Designing a minibinder against an AMMECR1 domain protein

The target is an AMMECR1 domain-containing protein from Marinobacterium, or possibly one domain of it.

Target sequence: MSFSNQLLGEVHELARQSLLASFGRAVEPDEPKALEAPGCCFVTLTKHGALRGCIGSLEPHRSLARDVIENSRSAAFSDPRFPVLGESELGDLEIEVSILGPHREIRIASEQELLEALEPGIDGLVLVFEGRRATFLPSVWEQLAEPVDFLQALKRKAGLPEQFWSEDMRWYRYGVQRVGGWLIARG

Starting minibinder, 92 residues: GRVNLEIDKLQSLPREKVEEFERRLEEELGLRPEEYEVRNEPLRLNDQPARGRSLVVNILIEVPDDPEERARAKRERRDRADRIYDEIYASR

Backbone model:
């Protein structure tokens, strides 16, 4: 489903308000009716240009509104890779929401076919193999522009050797729409 | 010989639809209950947290010894199971 710029702005505002409310700096947001349909997103927090938290859903399991609210809070408070977000950090945060489109399995016979099928700058990619699962959002193409580099890094993220290939690997592609900005206005 | 075919669908199914999927595996693929398992699992990523549930299907299948014939048999079974899943998912 395609989101208008106005609706994307509502998504970003919802994410902002959910975090600010957790610190008593805004009213607890209601779920907008426009975002009540099932959907899923990743919420990414960055601080000084570096990753600060990133939590998301790979499948719809609640309204998009609820997923935005909960994943925003989880990125801030429940990402085990980072300390719990502190109020003193709020002025340095950017918050981005990536709304995921449907996954489509990439059915191919070889690694070369996969490399040829990938669309740099467009595809999010999920790798699944024997309980190992990893994903890259499309924004990763900005740093890993070549399909071979992208694929090797995703394998490593899944805990597999970069050169590993098996016919039992499963691959899924997805698109995203992104919206982001500062959590609070910079003075 | 016999091998386990694992199919991981990133979209889970409600309980009633899992039961329908199980019935269709038995009817259309000729599987006995002991030859498959269908379950919703919490979705997990190797190096980052994620939310949601996935559907994991395990099927015991008879495959030839020849590697190319084995790969073909596995793909044909996967395709049939995927088709059943797709029809049920579309009807949810």
């Amino acid at each position: 489903m395609s989101f208008s710029n106005q609706l994307l702005g509502e998504v970003h505002e919802l994410a902002r308000q959910s975090l600010l409310a957790s610190f008593g700096r805004a009213v607890e947001p209601d779920e907008p009716k426009a975002l009540e349909a099932p959907g899923c997103c990743f919420v990414t927090l960055t601080k000084h240009g570096a990753l600060r938290g990133c939590i998301g859903s790979l499948e719809p399991h609640r309204s998009l509104a609820r997923d935005v609210i909960e994943n925003s809070r989880s990125a801030a408070f429940s990402d085990p890779r980072f300390p719990v977000l502190g109020e003193s950090e709020l002025g340095d945060l950017e918050i981005e929401v990536s709304i995921l489109g449907p996954h489509r399995e990439i059915r191919i016979a070889s690694e070369q076919e996969l490399l040829e099928a990938l669309e740099p700058g467009i595809d999010g990619l999920v790798l699944v193999f024997e309980g190992r699962r990893a994903t890259f959002l499309p924004s990763v193409w900005e740093q890993l522009a070549e399909p071979v580099d992208f694929l090797q890094a995703l394998k490593r993220k899944a805990g597999l050797p970069e050169q590993f290939w098996s016919e039992d690997m499963r691959w899924y592609r997805y698109g995203v729409q992104r919206v982001g900005g500062w959590l609070i206005a910079r003075g | 010989g016999r091998v386990n075919l694992e199919i991981d669908k990133l979209q889970s199914l409600p309980r009633e639809k899992v039961e329908e999927f199980e019935r269709r595996l038995e009817e259309e693929l000729g599987l006995r209950p002991e030859e498959y398992e269908v379950r919703n699992e919490p979705l997990r990523l190797n190096d980052q947290p994620a939310r949601g549930r996935s559907l994991v299907v395990n099927i015991l299948i008879e495959v030839p010894d020849d590697p190319e014939e084995r790969a073909r048999a596995k793909r044909e079974r996967r395709d049939r199971a995927d088709r059943i899943y797709d029809e049920i998912y579309a009807s949810r």

The target's site includes an exposed strand edge around G56, nonpolar side chains such as L58 and V128, and charged residues such as R107, R133, D168 and R170. Every structure and outcome here is computed, and none is measured. Each variant is built from the running best and compared with it.

1. Problem: Binder D8, in the first strand, rests against target V128, forms a salt bridge with R133 and hydrogen-bonds through its backbone to Y172. Which tag fits D8P: better, worse or tie? Solution: Worse, by prediction, and no reliable bound structure emerges. Proline has neither a charge nor a backbone NH, so it may remove polar contacts this design relies on. The starting design stays.

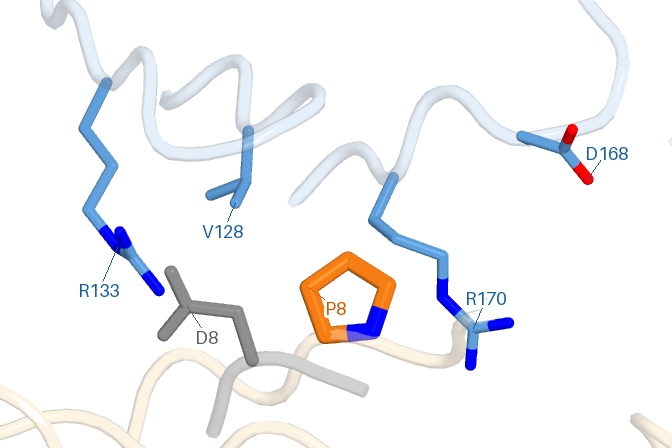
D8P near target V128, R133, D168 and R170, with the old side chain gray, the new one orange and target residues blue. Throughout, dashed lines are the polar contacts of just the one model drawn; the text counts only contacts that most of the models share.

2. Problem: Binder L43, in the second strand, lies against target L58. Would you regret ordering L43F together with D8P, beside target V128, R133 and Y172? Solution: Probably; predicted binding gets worse, and both substitutions are dropped. The binder's placement is uncertain. Proline alone is already harmful here, so this says little about phenylalanine.

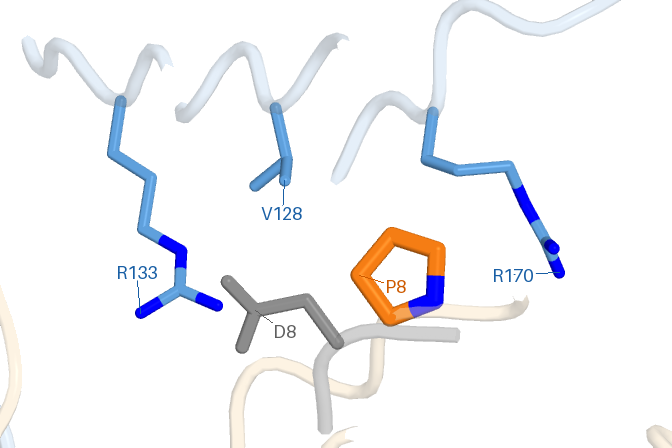
D8P with target V128, R133 and R170.

3. Problem: Binder R32 sits in a loop with no lasting target contact. If R32E is the only difference, does binding remain the same? Solution: No, it is predicted to increase, and this variant becomes the running best. E32 makes no lasting contact either, but binder D79 gains a salt bridge with target R107. A more negative binder may suit this arginine-rich site, though any effect appears indirect.

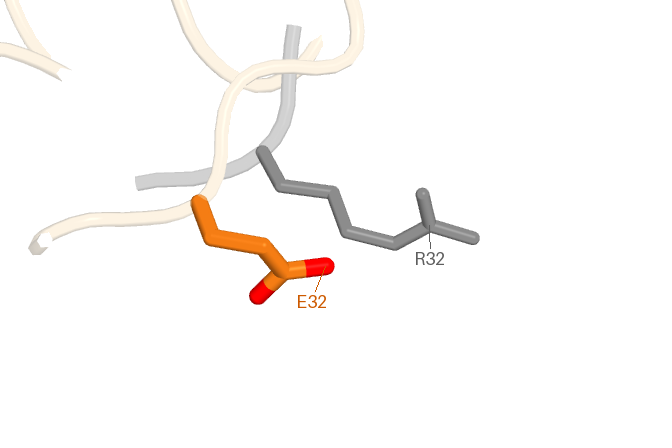
R32E, with no target residue near enough to draw.

4. Problem: With E32 in place, binder D8 still touches target V128, R133 and Y172. Is D8P better, worse or a tie here? Solution: Far worse in the prediction, with no dependable placement, so D8 stays. Losing the salt bridge and backbone bond is again a plausible cause.

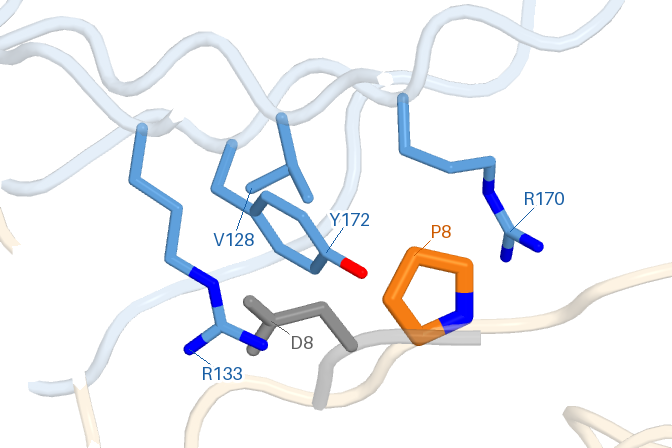
D8P with target V128, R133, R170 and Y172.

5. Problem: Binder L43 touches target L58, and binder loop residue Q48 hydrogen-bonds to target K157. Would you regret ordering L43F with Q48P? Solution: No, predicted binding improves greatly, and both carry forward. F43 reaches target R133 as well as L58, while P48 nestles against target F42 and C54. Other contacts shift: binder L10 gains a backbone bond to target Y172 but leaves V128, and binder E41 and R44 release target R133. The aromatic ring may offer arginine a flat face, and proline may stiffen the loop against a nonpolar patch, but their contributions cannot be separated.

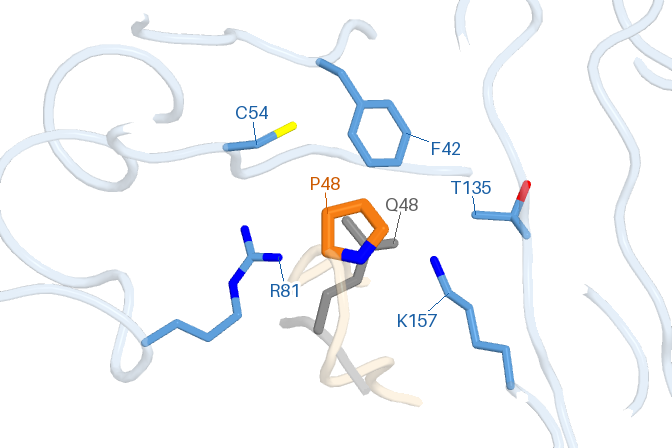
Q48P with target F42, C54, R81, T135 and K157.

6. Problem: Binder R51, in the third strand, pairs backbone to backbone with target G56 and L58. With R51Q alone, does binding remain the same? Solution: Yes, it is expected to stay about the same, and R51 is retained. Q51 preserves the pairing and also touches target H61. The main chain probably does the important work here.

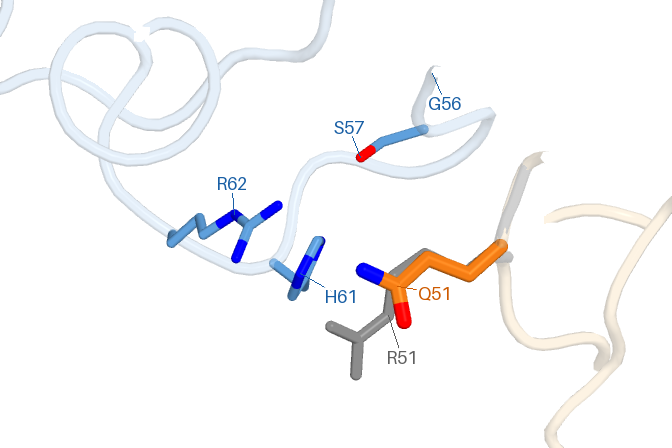
R51Q with target G56, S57, H61 and R62.

7. Problem: Binder F43 lies against target L58 and R133, and binder R75, in the second helix, forms a salt bridge with target E167. How would you tag F43L with R75G? Solution: Far worse, as computed, leaving the running best unchanged. No trustworthy complex is available to inspect. Losing the ring, losing the salt bridge or loosening the helix with glycine could each contribute.

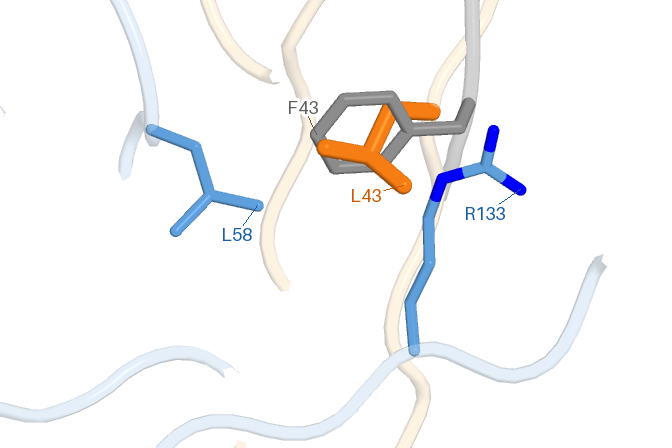
F43L with target L58 and R133.

8. Problem: Binder P48 touches target F42 and C54, while binder R51 pairs with the target strand. Would you regret ordering P48Y with R51H? Solution: Probably; predicted binding is far worse, the placement is unreliable, and neither is kept. Tyrosine may crowd the site or free a loop that proline restrains, although histidine could share the blame.

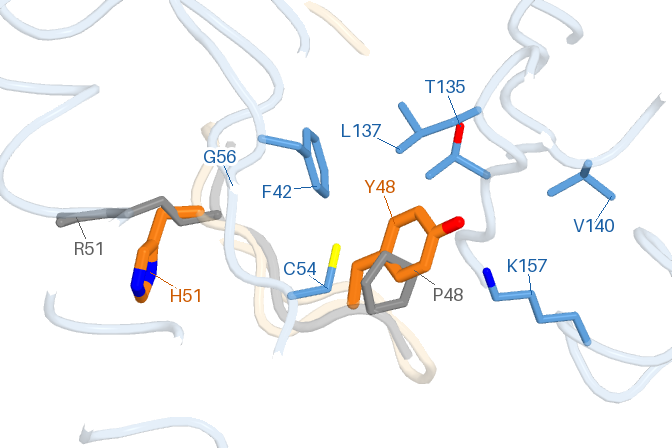
P48Y and R51H with target residues including F42, C54, G56 and K157.

9. Problem: Binder D8 now touches target V128 and forms a salt bridge with R133, while binder V56, in the third strand, has no persistent contact. With D8P and V56I, does binding remain the same? Solution: No, it is predicted to increase, giving a new running best. P8 rests on target V128 and makes a backbone bond to R170, I56 grazes target R133, and binder L10 regains target V128. D8's backbone bond to target Y172 is already absent before this change, which may make proline easier to accept. V56I could also be responsible.

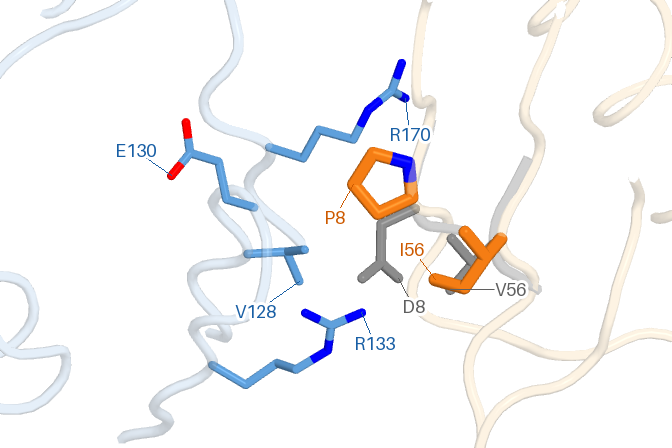
D8P and V56I with target V128, E130, R133 and R170.

10. Problem: Binder I7, in the first strand, only brushes target R170. Is I7L better, worse or a tie? Solution: A predicted tie, so I7 stays. Leucine makes the same glancing contact, suggesting that this peripheral position hardly distinguishes the two isomers.

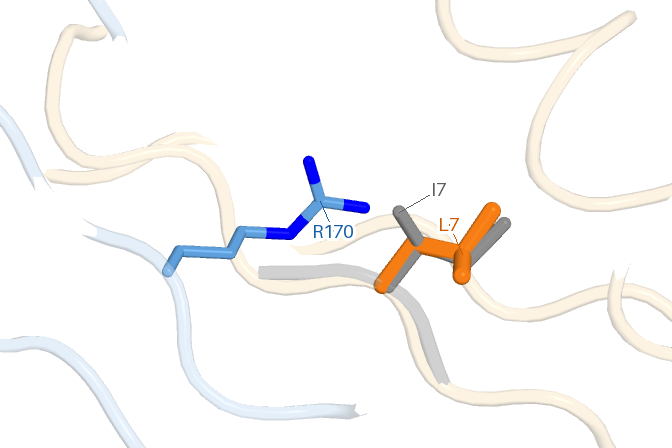
I7L with target R170.

11. Problem: Binder K9, in the first strand, forms a salt bridge with target E105 but also lies near R107 and R170. Would you regret ordering K9Y? Solution: No, it improves modelled binding and joins the running best. Y9 lies against target R170. Relieving like-charge repulsion and giving arginine an aromatic neighbour probably outweigh the lost salt bridge.

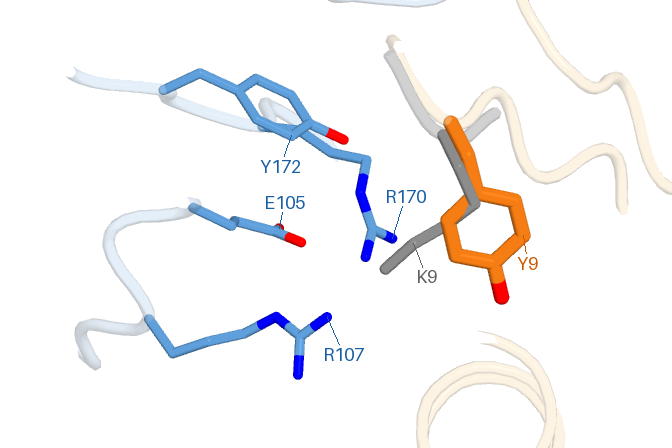
K9Y with target E105, R107, R170 and Y172.

12. Problem: Binder loop residue E34 has no lasting target contact, and binder P48 sits against target F42 and C54. With E34G and P48F, does binding remain the same? Solution: No, it is predicted to fall sharply, and both are discarded. The bound arrangement is uncertain. A second setback with an aromatic residue at 48 suggests a poor fit for large rings, though neither variant isolates that substitution.

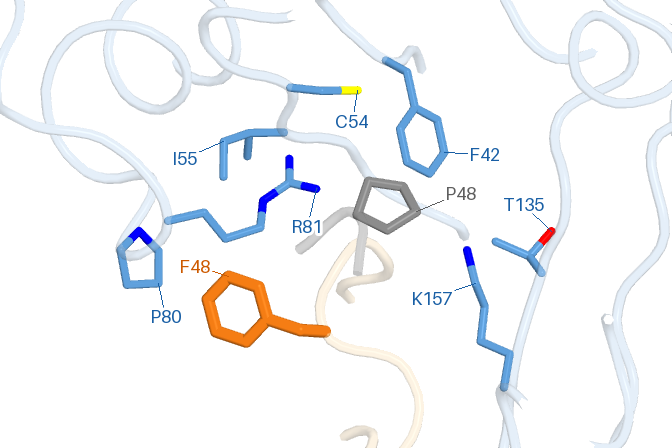
P48F laid onto the earlier design's pose, with target residues including F42, C54, I55 and R81.

13. Problem: In the binder's third strand, R51 bonds through its backbone to target G56 and L58, and R53 does so to target E59. Which tag fits R51K with R53A? Solution: A tie, by prediction, so both arginines stay. K51 and A53 preserve those bonds, which likely explains why even shortening a side chain to alanine costs so little.

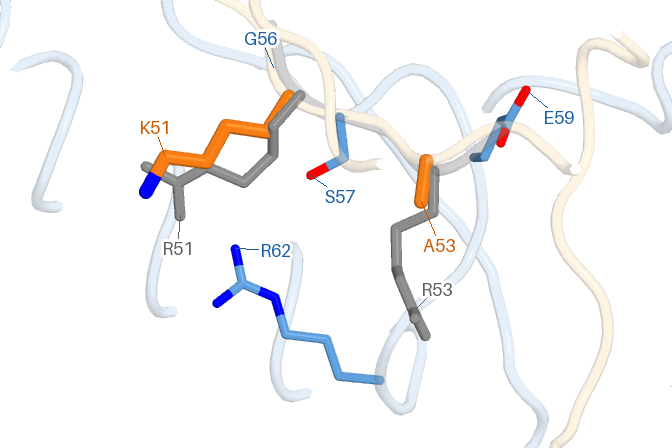
R51K and R53A with target G56, S57, E59 and R62.

14. Problem: Binder Y9 rests on target R170, and binder F43 on target L58 and R133. Would you regret ordering Y9F with F43I? Solution: Probably; computed binding gets far worse, and the running best stands. F9 only skims target R170 and Y172, I43 keeps both its neighbours, and binder L10 loses target V128. The tyrosine hydroxyl, the flat ring at 43 or both may matter, but the contacts do not fully explain so large a drop.

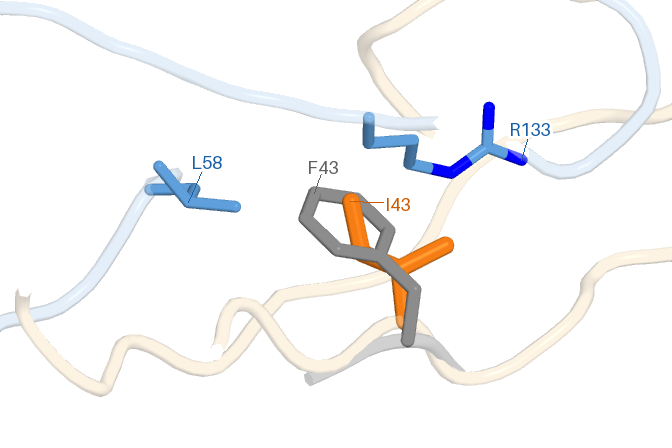
F43I with target L58 and R133.

15. Problem: Binder loop residue P49 touches target I55 and D79 and pairs with the G56 backbone. Binder D82, in the second helix, touches target R107 and forms a salt bridge with R170. With P49V and D82T, does binding remain the same? Solution: No, it is predicted to decrease, and neither is adopted. V49 keeps the backbone bond and touches target I55 and P80, but binder P48 slips off target C54. T82 merely brushes target E105, R107 and R170. The lost salt bridge or the shifted loop could account for the decline.

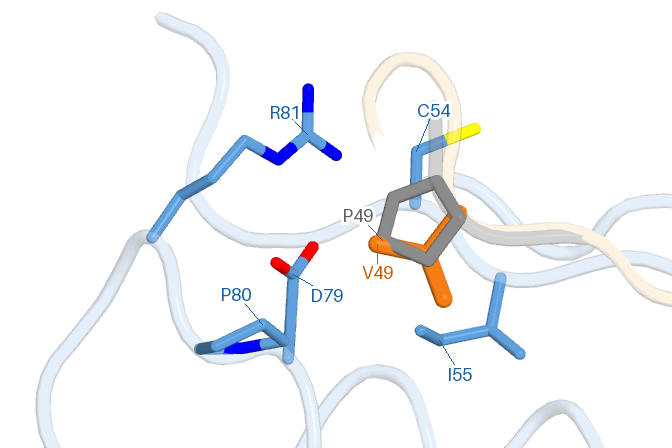
P49V with target C54, I55, D79, P80 and R81.

The overall best is variant 11, which carries D8P, K9Y, R32E, L43F, Q48P and V56I and is predicted to bind far better than the start.

Final sequence: GRVNLEIPYLQSLPREKVEEFERRLEEELGLEPEEYEVRNEPFRLNDPPARGRSLIVNILIEVPDDPEERARAKRERRDRADRIYDEIYASR

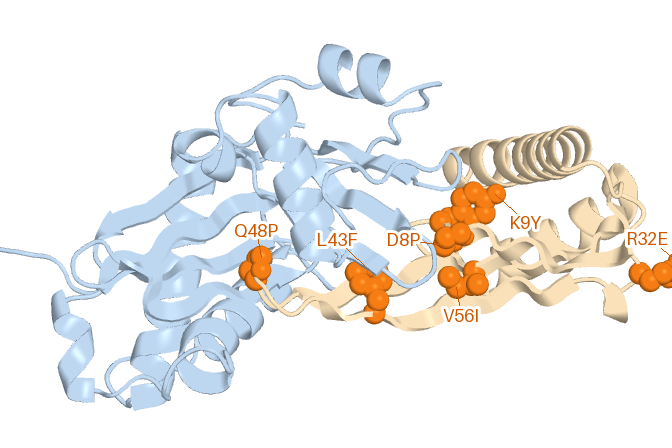
The final complex, with the target pale blue, the binder pale orange and side chains that differ from the start as orange spheres.

The predictions favor a binder that pairs its backbone with target G56 and L58 through positions 49 and 51, with some freedom of side chain at 51 and 53. Around that pairing they favor nonpolar packing: binder prolines 48 and 49 against target F42, C54 and I55, and binder F43 and L45 against target L58 and R133. In a second patch, binder L10 sits among target H103, V126, V128 and Y172, and tyrosine is preferred to lysine at binder position 9, beside target R170.

The favored helix matches charges, with binder R75 and R78 facing target E167 and D168, and binder D82 and D86 facing target R170 and R107. Glutamate is also preferred to arginine at binder position 32, away from the interface. Paired substitutions suggest avoiding large rings at binder position 48, aliphatic replacements for F43, valine at 49 and the loss of the helix's salt bridges. Proline at 8 depends on context: it is favored only alongside V56I, in a design where L10 has taken over the backbone bond to target Y172.